Biochemist: The target is a winged helix-turn-helix domain-containing protein from Paenibacillaceae.

Target sequence: MQAQLRRHRPQSSYPAKVLRLNKLVLDIDNYVLRNDGKSFPVTPVECKLLALFMQNPDRVLTKREIYKQVWNHENFDGNNLSVFISKLRNILEPTEGSPHYLHSIRGIGYKFSGDGQ

Starting minibinder: SNAAEEYEELIEDLEFAADEAGDPEARRMLRSMLRRLLAVEHDPRRRRRLVRRFRRRLRRYLRRRAAAQ

Structural biologist: Every structure and binding outcome here is a computed prediction, not a measurement.

Biochemist: E12F+F16D+R31Q on the binder: keep or toss, binding-wise?

Structural biologist: In the parent sequence, E12 forms a salt bridge with target K63, F16 rests against target R106, and R31 pairs with target E93 near the like-charged R89. Toss; predicted binding worsens. The design has no reliable docking position. Losing the salt bridges may be responsible, but the mutations' effects can't be separated here.

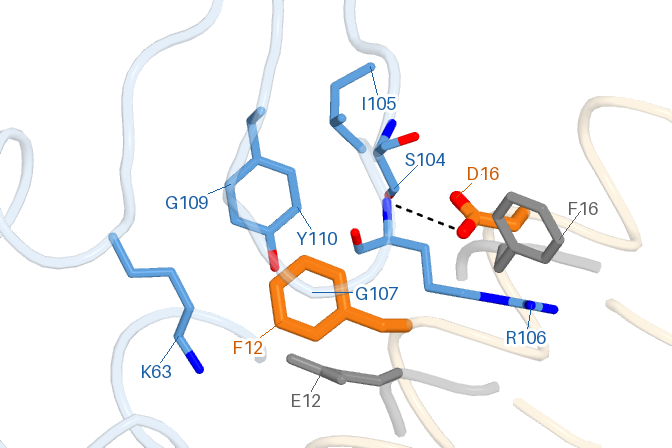
E12F and F16D near target K63 and R106, with old side chains gray, new ones orange and target residues blue. In every panel, a dashed line is a polar contact in that particular model; the discussion ignores those that don't recur across predictions.

Biochemist: Would E15L hurt how this binder sticks to the target?

Structural biologist: E15, on helix 1, hydrogen-bonds to target S82 and Y110 and leans on the tyrosine. Yes, it's predicted to hurt. The binder's placement becomes uncertain, perhaps because this arrangement needs hydrogen bonds that leucine's side chain cannot make.

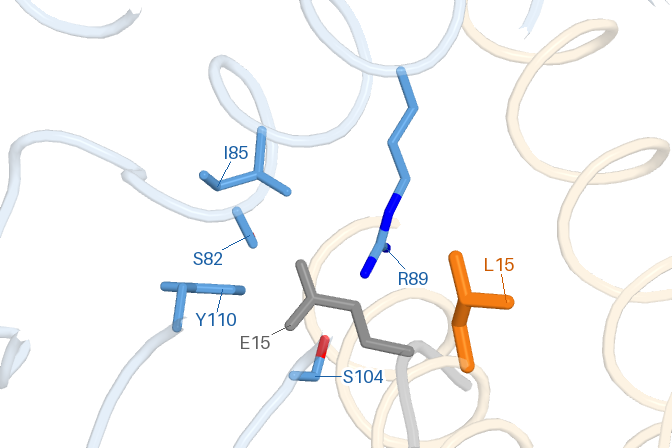
E15L near target S82, R89 and Y110.

Biochemist: Which direction does binding move with F16E?

Structural biologist: The F16 ring, on helix 1, lies against target R106. Predicted binding stays about flat, so the parent sequence stands. Glutamate makes a salt bridge with the same arginine, apparently a fair trade for the ring's packing.

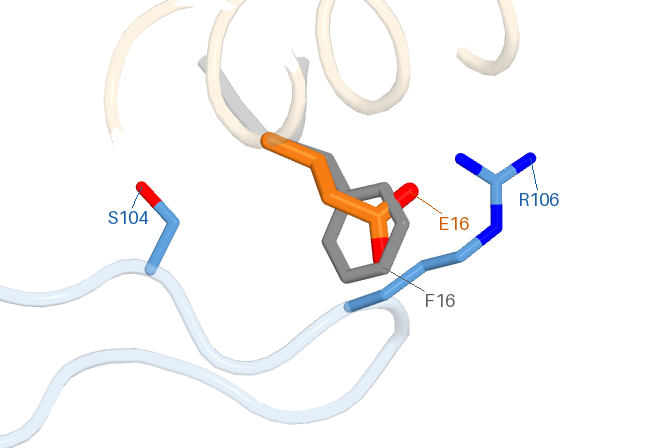
F16E beside target S104 and R106.

Biochemist: Before I put P24Q on the order sheet, does it hurt binding?

Structural biologist: P24, on helix 2, touches target E96. No, it's predicted to be essentially neutral, and proline stays. Glutamine keeps that contact and hydrogen-bonds to the E96 backbone, while binder D19 gains a bond to target H100. Such bonds may barely repay the cost of displacing water.

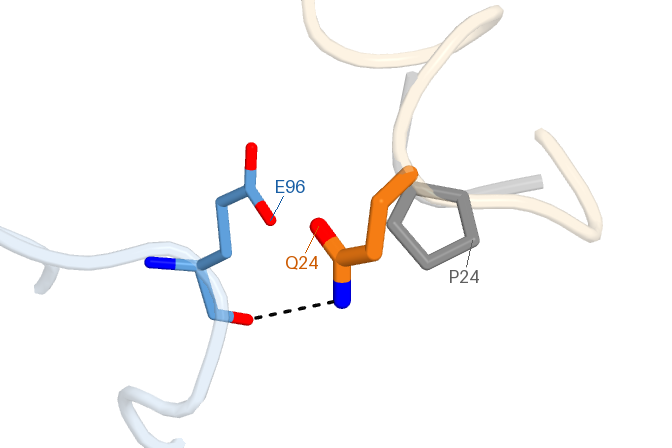
P24Q beside target E96.

Biochemist: Up, down, or flat: how does D13R+D19Q+R31Y affect binding?

Structural biologist: Binder D13, D19 and R31 form salt bridges with target R106, R89 and E93, respectively. Down, in the prediction. No dependable complex emerges. Removing those charge pairs, and possibly setting an arginine against target R106, could explain it.

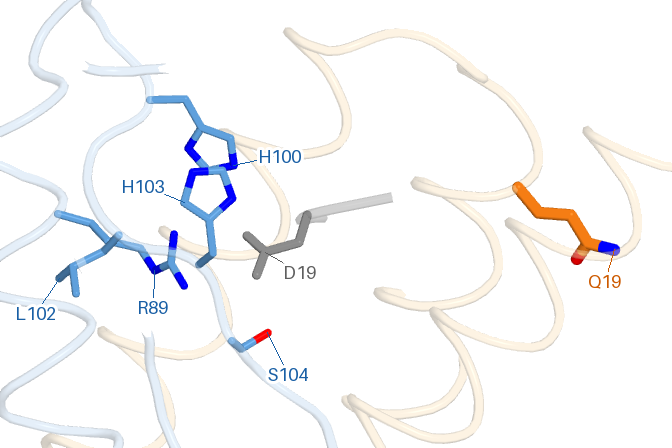
D19Q near target R89 and S104, overlaid on the parent sequence's pose.

Biochemist: P24Y: keep or toss?

Structural biologist: This is again the proline against target E96. Toss; modelled binding weakens. The binder finds no clear placement. Since glutamine is tolerated, I suspect the bulky ring more than the loss of proline.

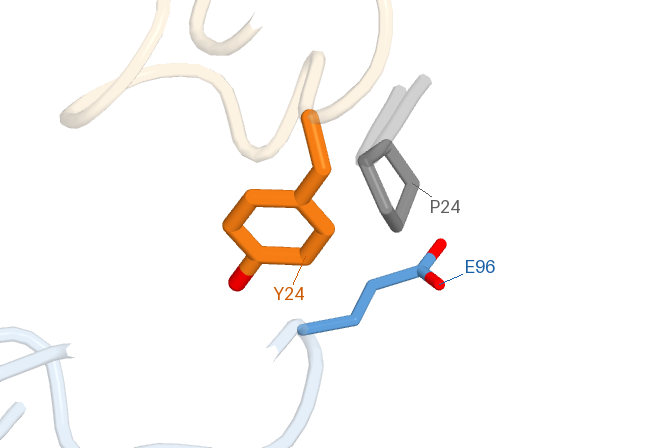
P24Y near target E96, overlaid on the parent sequence's pose.

Biochemist: Would D19W hurt the binder's grip?

Structural biologist: D19, on helix 1, pairs with target R89, touches H103, and hydrogen-bonds to the side chain and backbone of S104. Yes, it's expected to hurt. The docking is unresolved, plausibly because a large, neutral ring cannot replace a small carboxylate in that polar network.

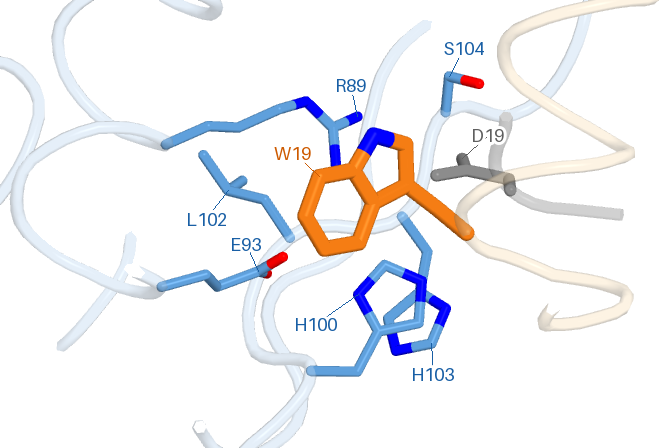
D19W near target R89, H103 and S104, superimposed on the parent sequence's pose.

Biochemist: Which way does binding move with R31Q alone?

Structural biologist: R31, on helix 2, sits near both target E93 and R89. Downward, by prediction. There is no trustworthy pose, but the result suggests that attraction to E93 outweighs repulsion from R89 in this arrangement.

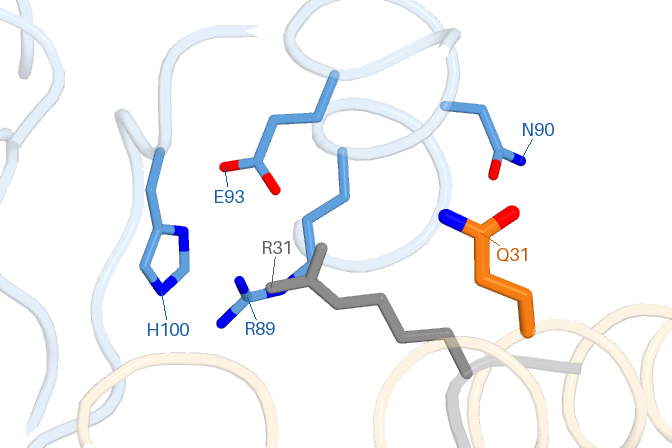
R31Q near target R89 and E93, superimposed on the parent sequence's pose.

Biochemist: Before I order D19Q by itself, does it hurt binding?

Structural biologist: That replaces the aspartate linking target R89 and S104. Yes, predicted binding suffers. The binder has no settled position. Glutamine can still hydrogen-bond, so the missing charge or the extra length probably matters.

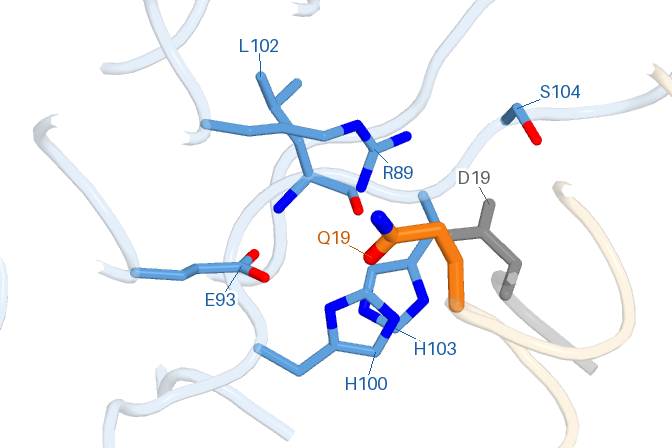
D19Q near target R89, H100 and S104, laid onto the parent sequence's pose.

Biochemist: Up, down, or flat for Y7F+E8L+R35E?

Structural biologist: Y7 and E8, on helix 1, have no consistent target contact, and R35, on helix 2, only grazes target S86 and N90. Down, as computed. No convincing complex forms, and those sparse contacts don't explain why.

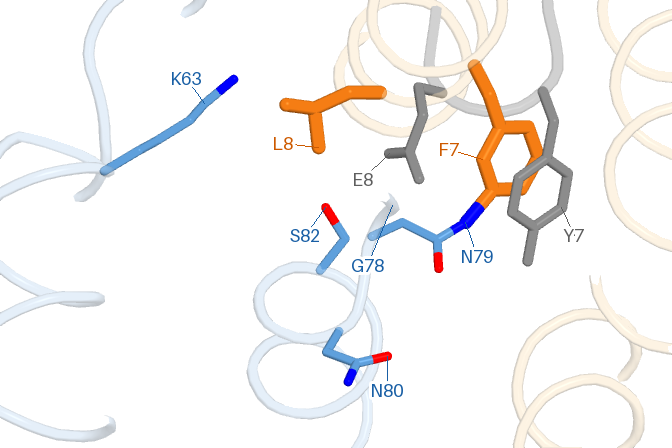
Y7F and E8L near target N79, N80 and S82.

Biochemist: A18F: keep or toss?

Structural biologist: A18, on helix 1, makes no lasting contact with the target. Keep; predicted binding improves greatly, and this becomes the parent sequence. The ring lies against target R89 and the binder shifts. Binder Y7 now meets target V83, while binder E8 touches target N80 and bonds through its backbone to S82. Binder E15 leaves target Y110, and binder R31 no longer crowds target R89. The gain may come from this repositioning as much as from the ring.

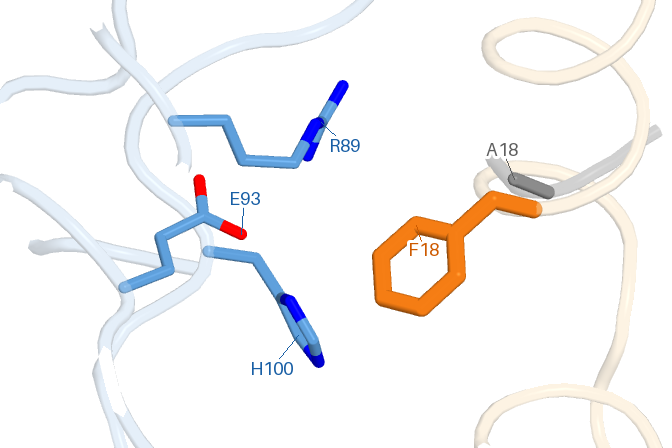
A18F near target R89, E93 and H100.

Biochemist: Would I11D hurt how it sticks?

Structural biologist: I11, on helix 1, nestles against target S82 and V83. Yes, it's predicted to hurt badly. The docking loses definition, probably because aspartate removes nonpolar packing and puts a charge where shedding water is costly.

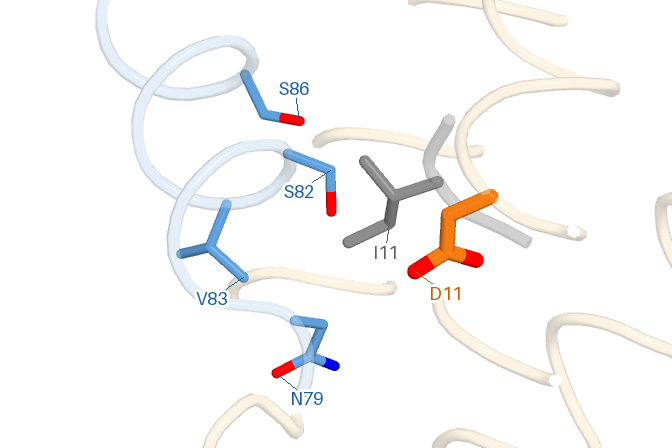
I11D near target S82, V83 and S86.

Biochemist: Which direction does binding move with E15L, now that F18 is present?

Structural biologist: In the shifted pose, E15 hydrogen-bonds to target S86 and forms a salt bridge with R89. Upward, in the prediction, so L15 joins the parent sequence. Leucine fits against S82, I85, S86 and R89 on the target helix. Binder D19 gains a hydrogen bond to target H100, and binder E20 pairs with target R106, although binder F18 loses target R89 and binder R27 loses its bond to target H100. The same mutation is unfavorable in the starting design, so the shift seems to give position 15 surroundings that suit a nonpolar side chain.

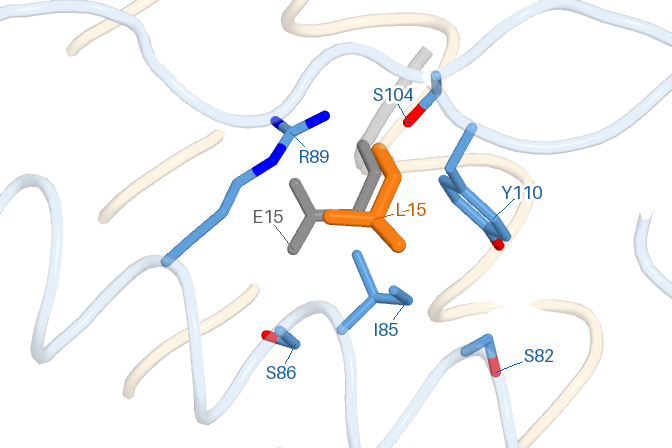
E15L among target S82, I85, S86 and R89.

Biochemist: Before E8L goes on the order sheet, does it hurt binding?

Structural biologist: E8 touches target N80, and its backbone bonds to target S82. Yes, modelled binding suffers. Leucine keeps both interactions and also reaches target N79, so lost contacts don't explain it. A large greasy group may simply suit those polar loop asparagines poorly.

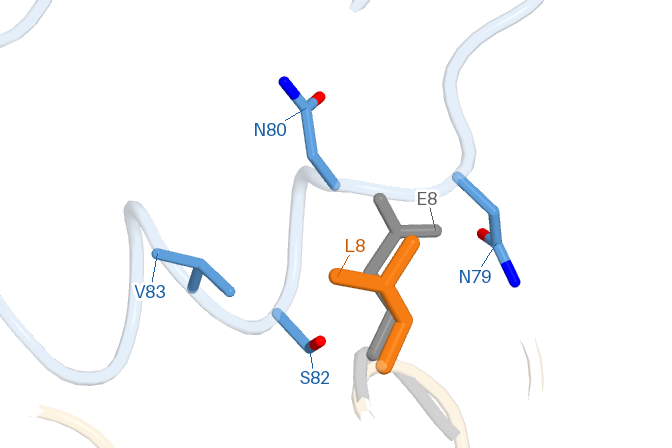
E8L near target N79, N80 and S82.

Biochemist: Up, down, or flat for F18L?

Structural biologist: F18 now rests on target H100. About flat, as predicted by the model, so phenylalanine stays. Leucine just brushes target R89. Binder E8 gains packing on target S82 and bonds to the L81 and S82 backbones. Meanwhile binder D19, E20 and R28 lose, respectively, a hydrogen bond to target S104, the R106 salt bridge and packing on E96. These changes may cancel, and the ring itself seems dispensable here.

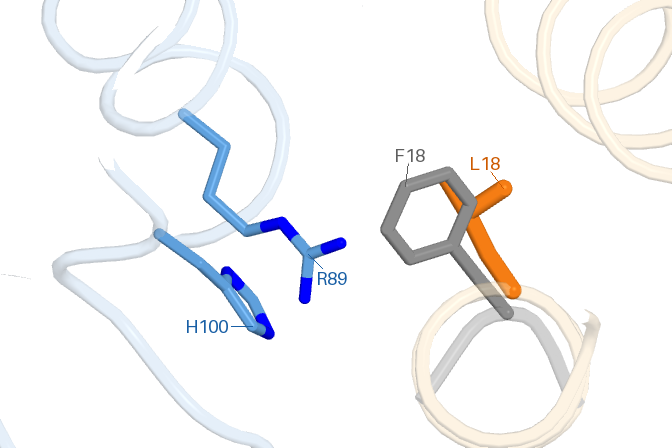
F18L near target R89 and H100.

Biochemist: E20W+L38W+E41Y: keep or toss?

Structural biologist: E20, on helix 1, pairs with target R106; L38, on helix 2, contacts target S86 and K87; and E41, in a binder loop, pairs with that lysine. Toss; predicted binding falls sharply. No credible pose remains. Lost salt bridges and crowding by large rings are both plausible, but no single mutation can take the blame.

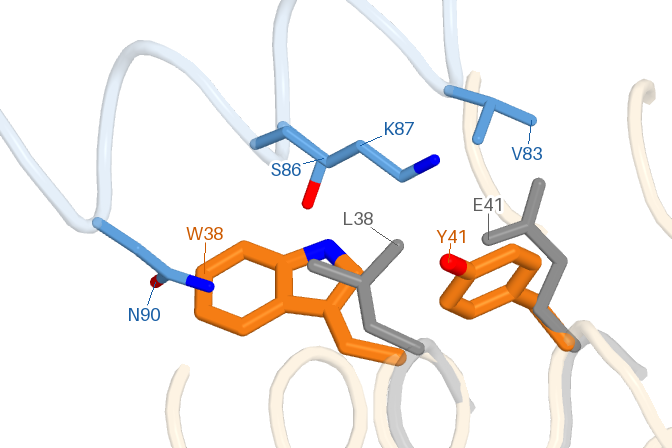
L38W and E41Y near target S86 and K87, overlaid on the parent sequence's pose.

Biochemist: Would E8A+F16D+R48A hurt binding?

Structural biologist: E8 contacts target N80 and S82, F16 covers target S104, I105 and R106, and R48, on binder helix 3, has no regular target partner. No, it's predicted to help, and all three enter the parent sequence. D16 hydrogen-bonds to target S104 and lies against R106, forming a salt bridge. A8 keeps the backbone bond to target S82, A48 still has no steady contact, and binder D19 loses its bond to the target S104 side chain. Aspartate seems well matched to this site, but its contribution isn't isolated, and F16D also appears in the unfavorable first design.

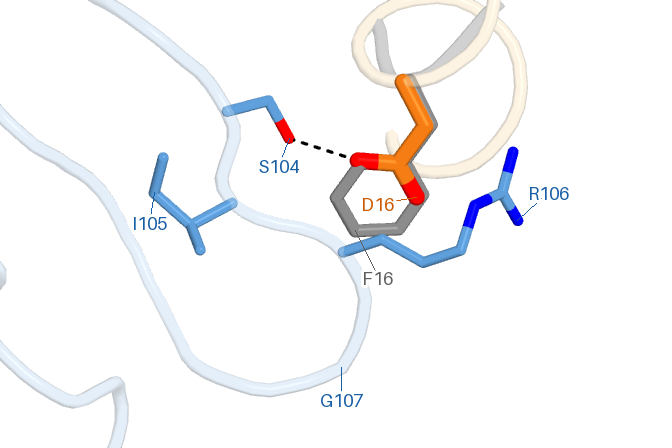
F16D beside target S104, I105 and R106.

Biochemist: Which direction does binding move with D19N?

Structural biologist: D19 now pairs with target R89 and hydrogen-bonds to H100 and the S104 backbone. Steeply downward, by prediction. The binder can no longer be placed reliably. Asparagine is nearly the same size but neutral, which points to charge as the requirement, consistent with the glutamine and tryptophan results.

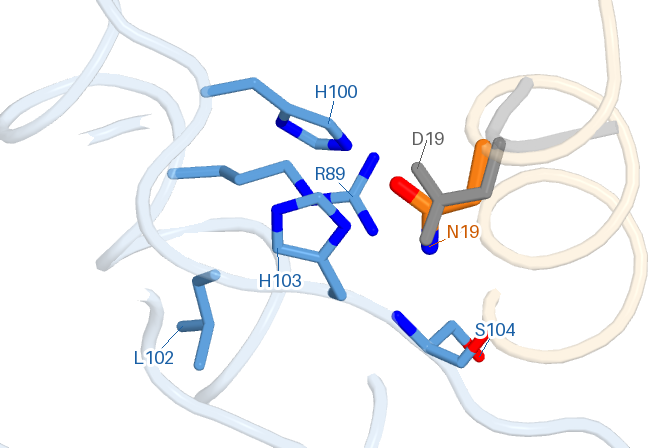
D19N near target R89, H100 and S104, laid onto the parent sequence's pose.

Biochemist: Which design comes out best overall?

Structural biologist: The one carrying E8A+E15L+F16D+A18F+R48A. Its predicted binding is far better than the starting design's, and its interface is modelled with confidence.

Final sequence: SNAAEEYAELIEDLLDAFDEAGDPEARRMLRSMLRRLLAVEHDPRRRARLVRRFRRRLRRYLRRRAAAQ

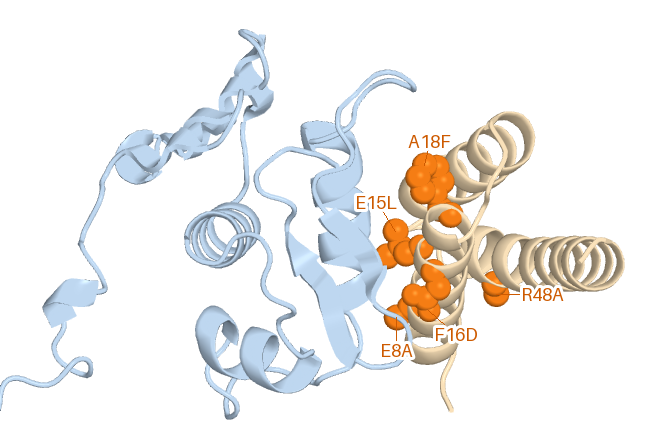
The final complex, with the target pale blue, the binder pale orange and side chains that differ from the start as orange spheres.

Biochemist: So what does this target want from a binder?

Structural biologist: The predictions favor an interface carried mainly by helix 1, combining a nonpolar patch with acidic side chains. Binder Y7, I11 and L15, helped by L38 on helix 2, cover the target helix from S82 to R89. Position 18 favors a hydrophobic residue larger than alanine: phenylalanine shifts the pose, and leucine later serves about as well. L15 helps only after that shift.

Around the patch, binder E12 pairs with target K63, D16 and E20 with target R106, D19 with target R89, and E41 with target K87, while binder R28 meets target E96. Aspartate at 19 has the strongest support, since every replacement tried lowers predicted binding; most of the other pairs aren't tested singly.

The predictions argue against neutralizing position 19, putting aspartate at 11 or leucine at 8, and loading 20, 38 and 41 with aromatics together. In the starting pose, they also disfavor tyrosine at 24 and glutamine at 31.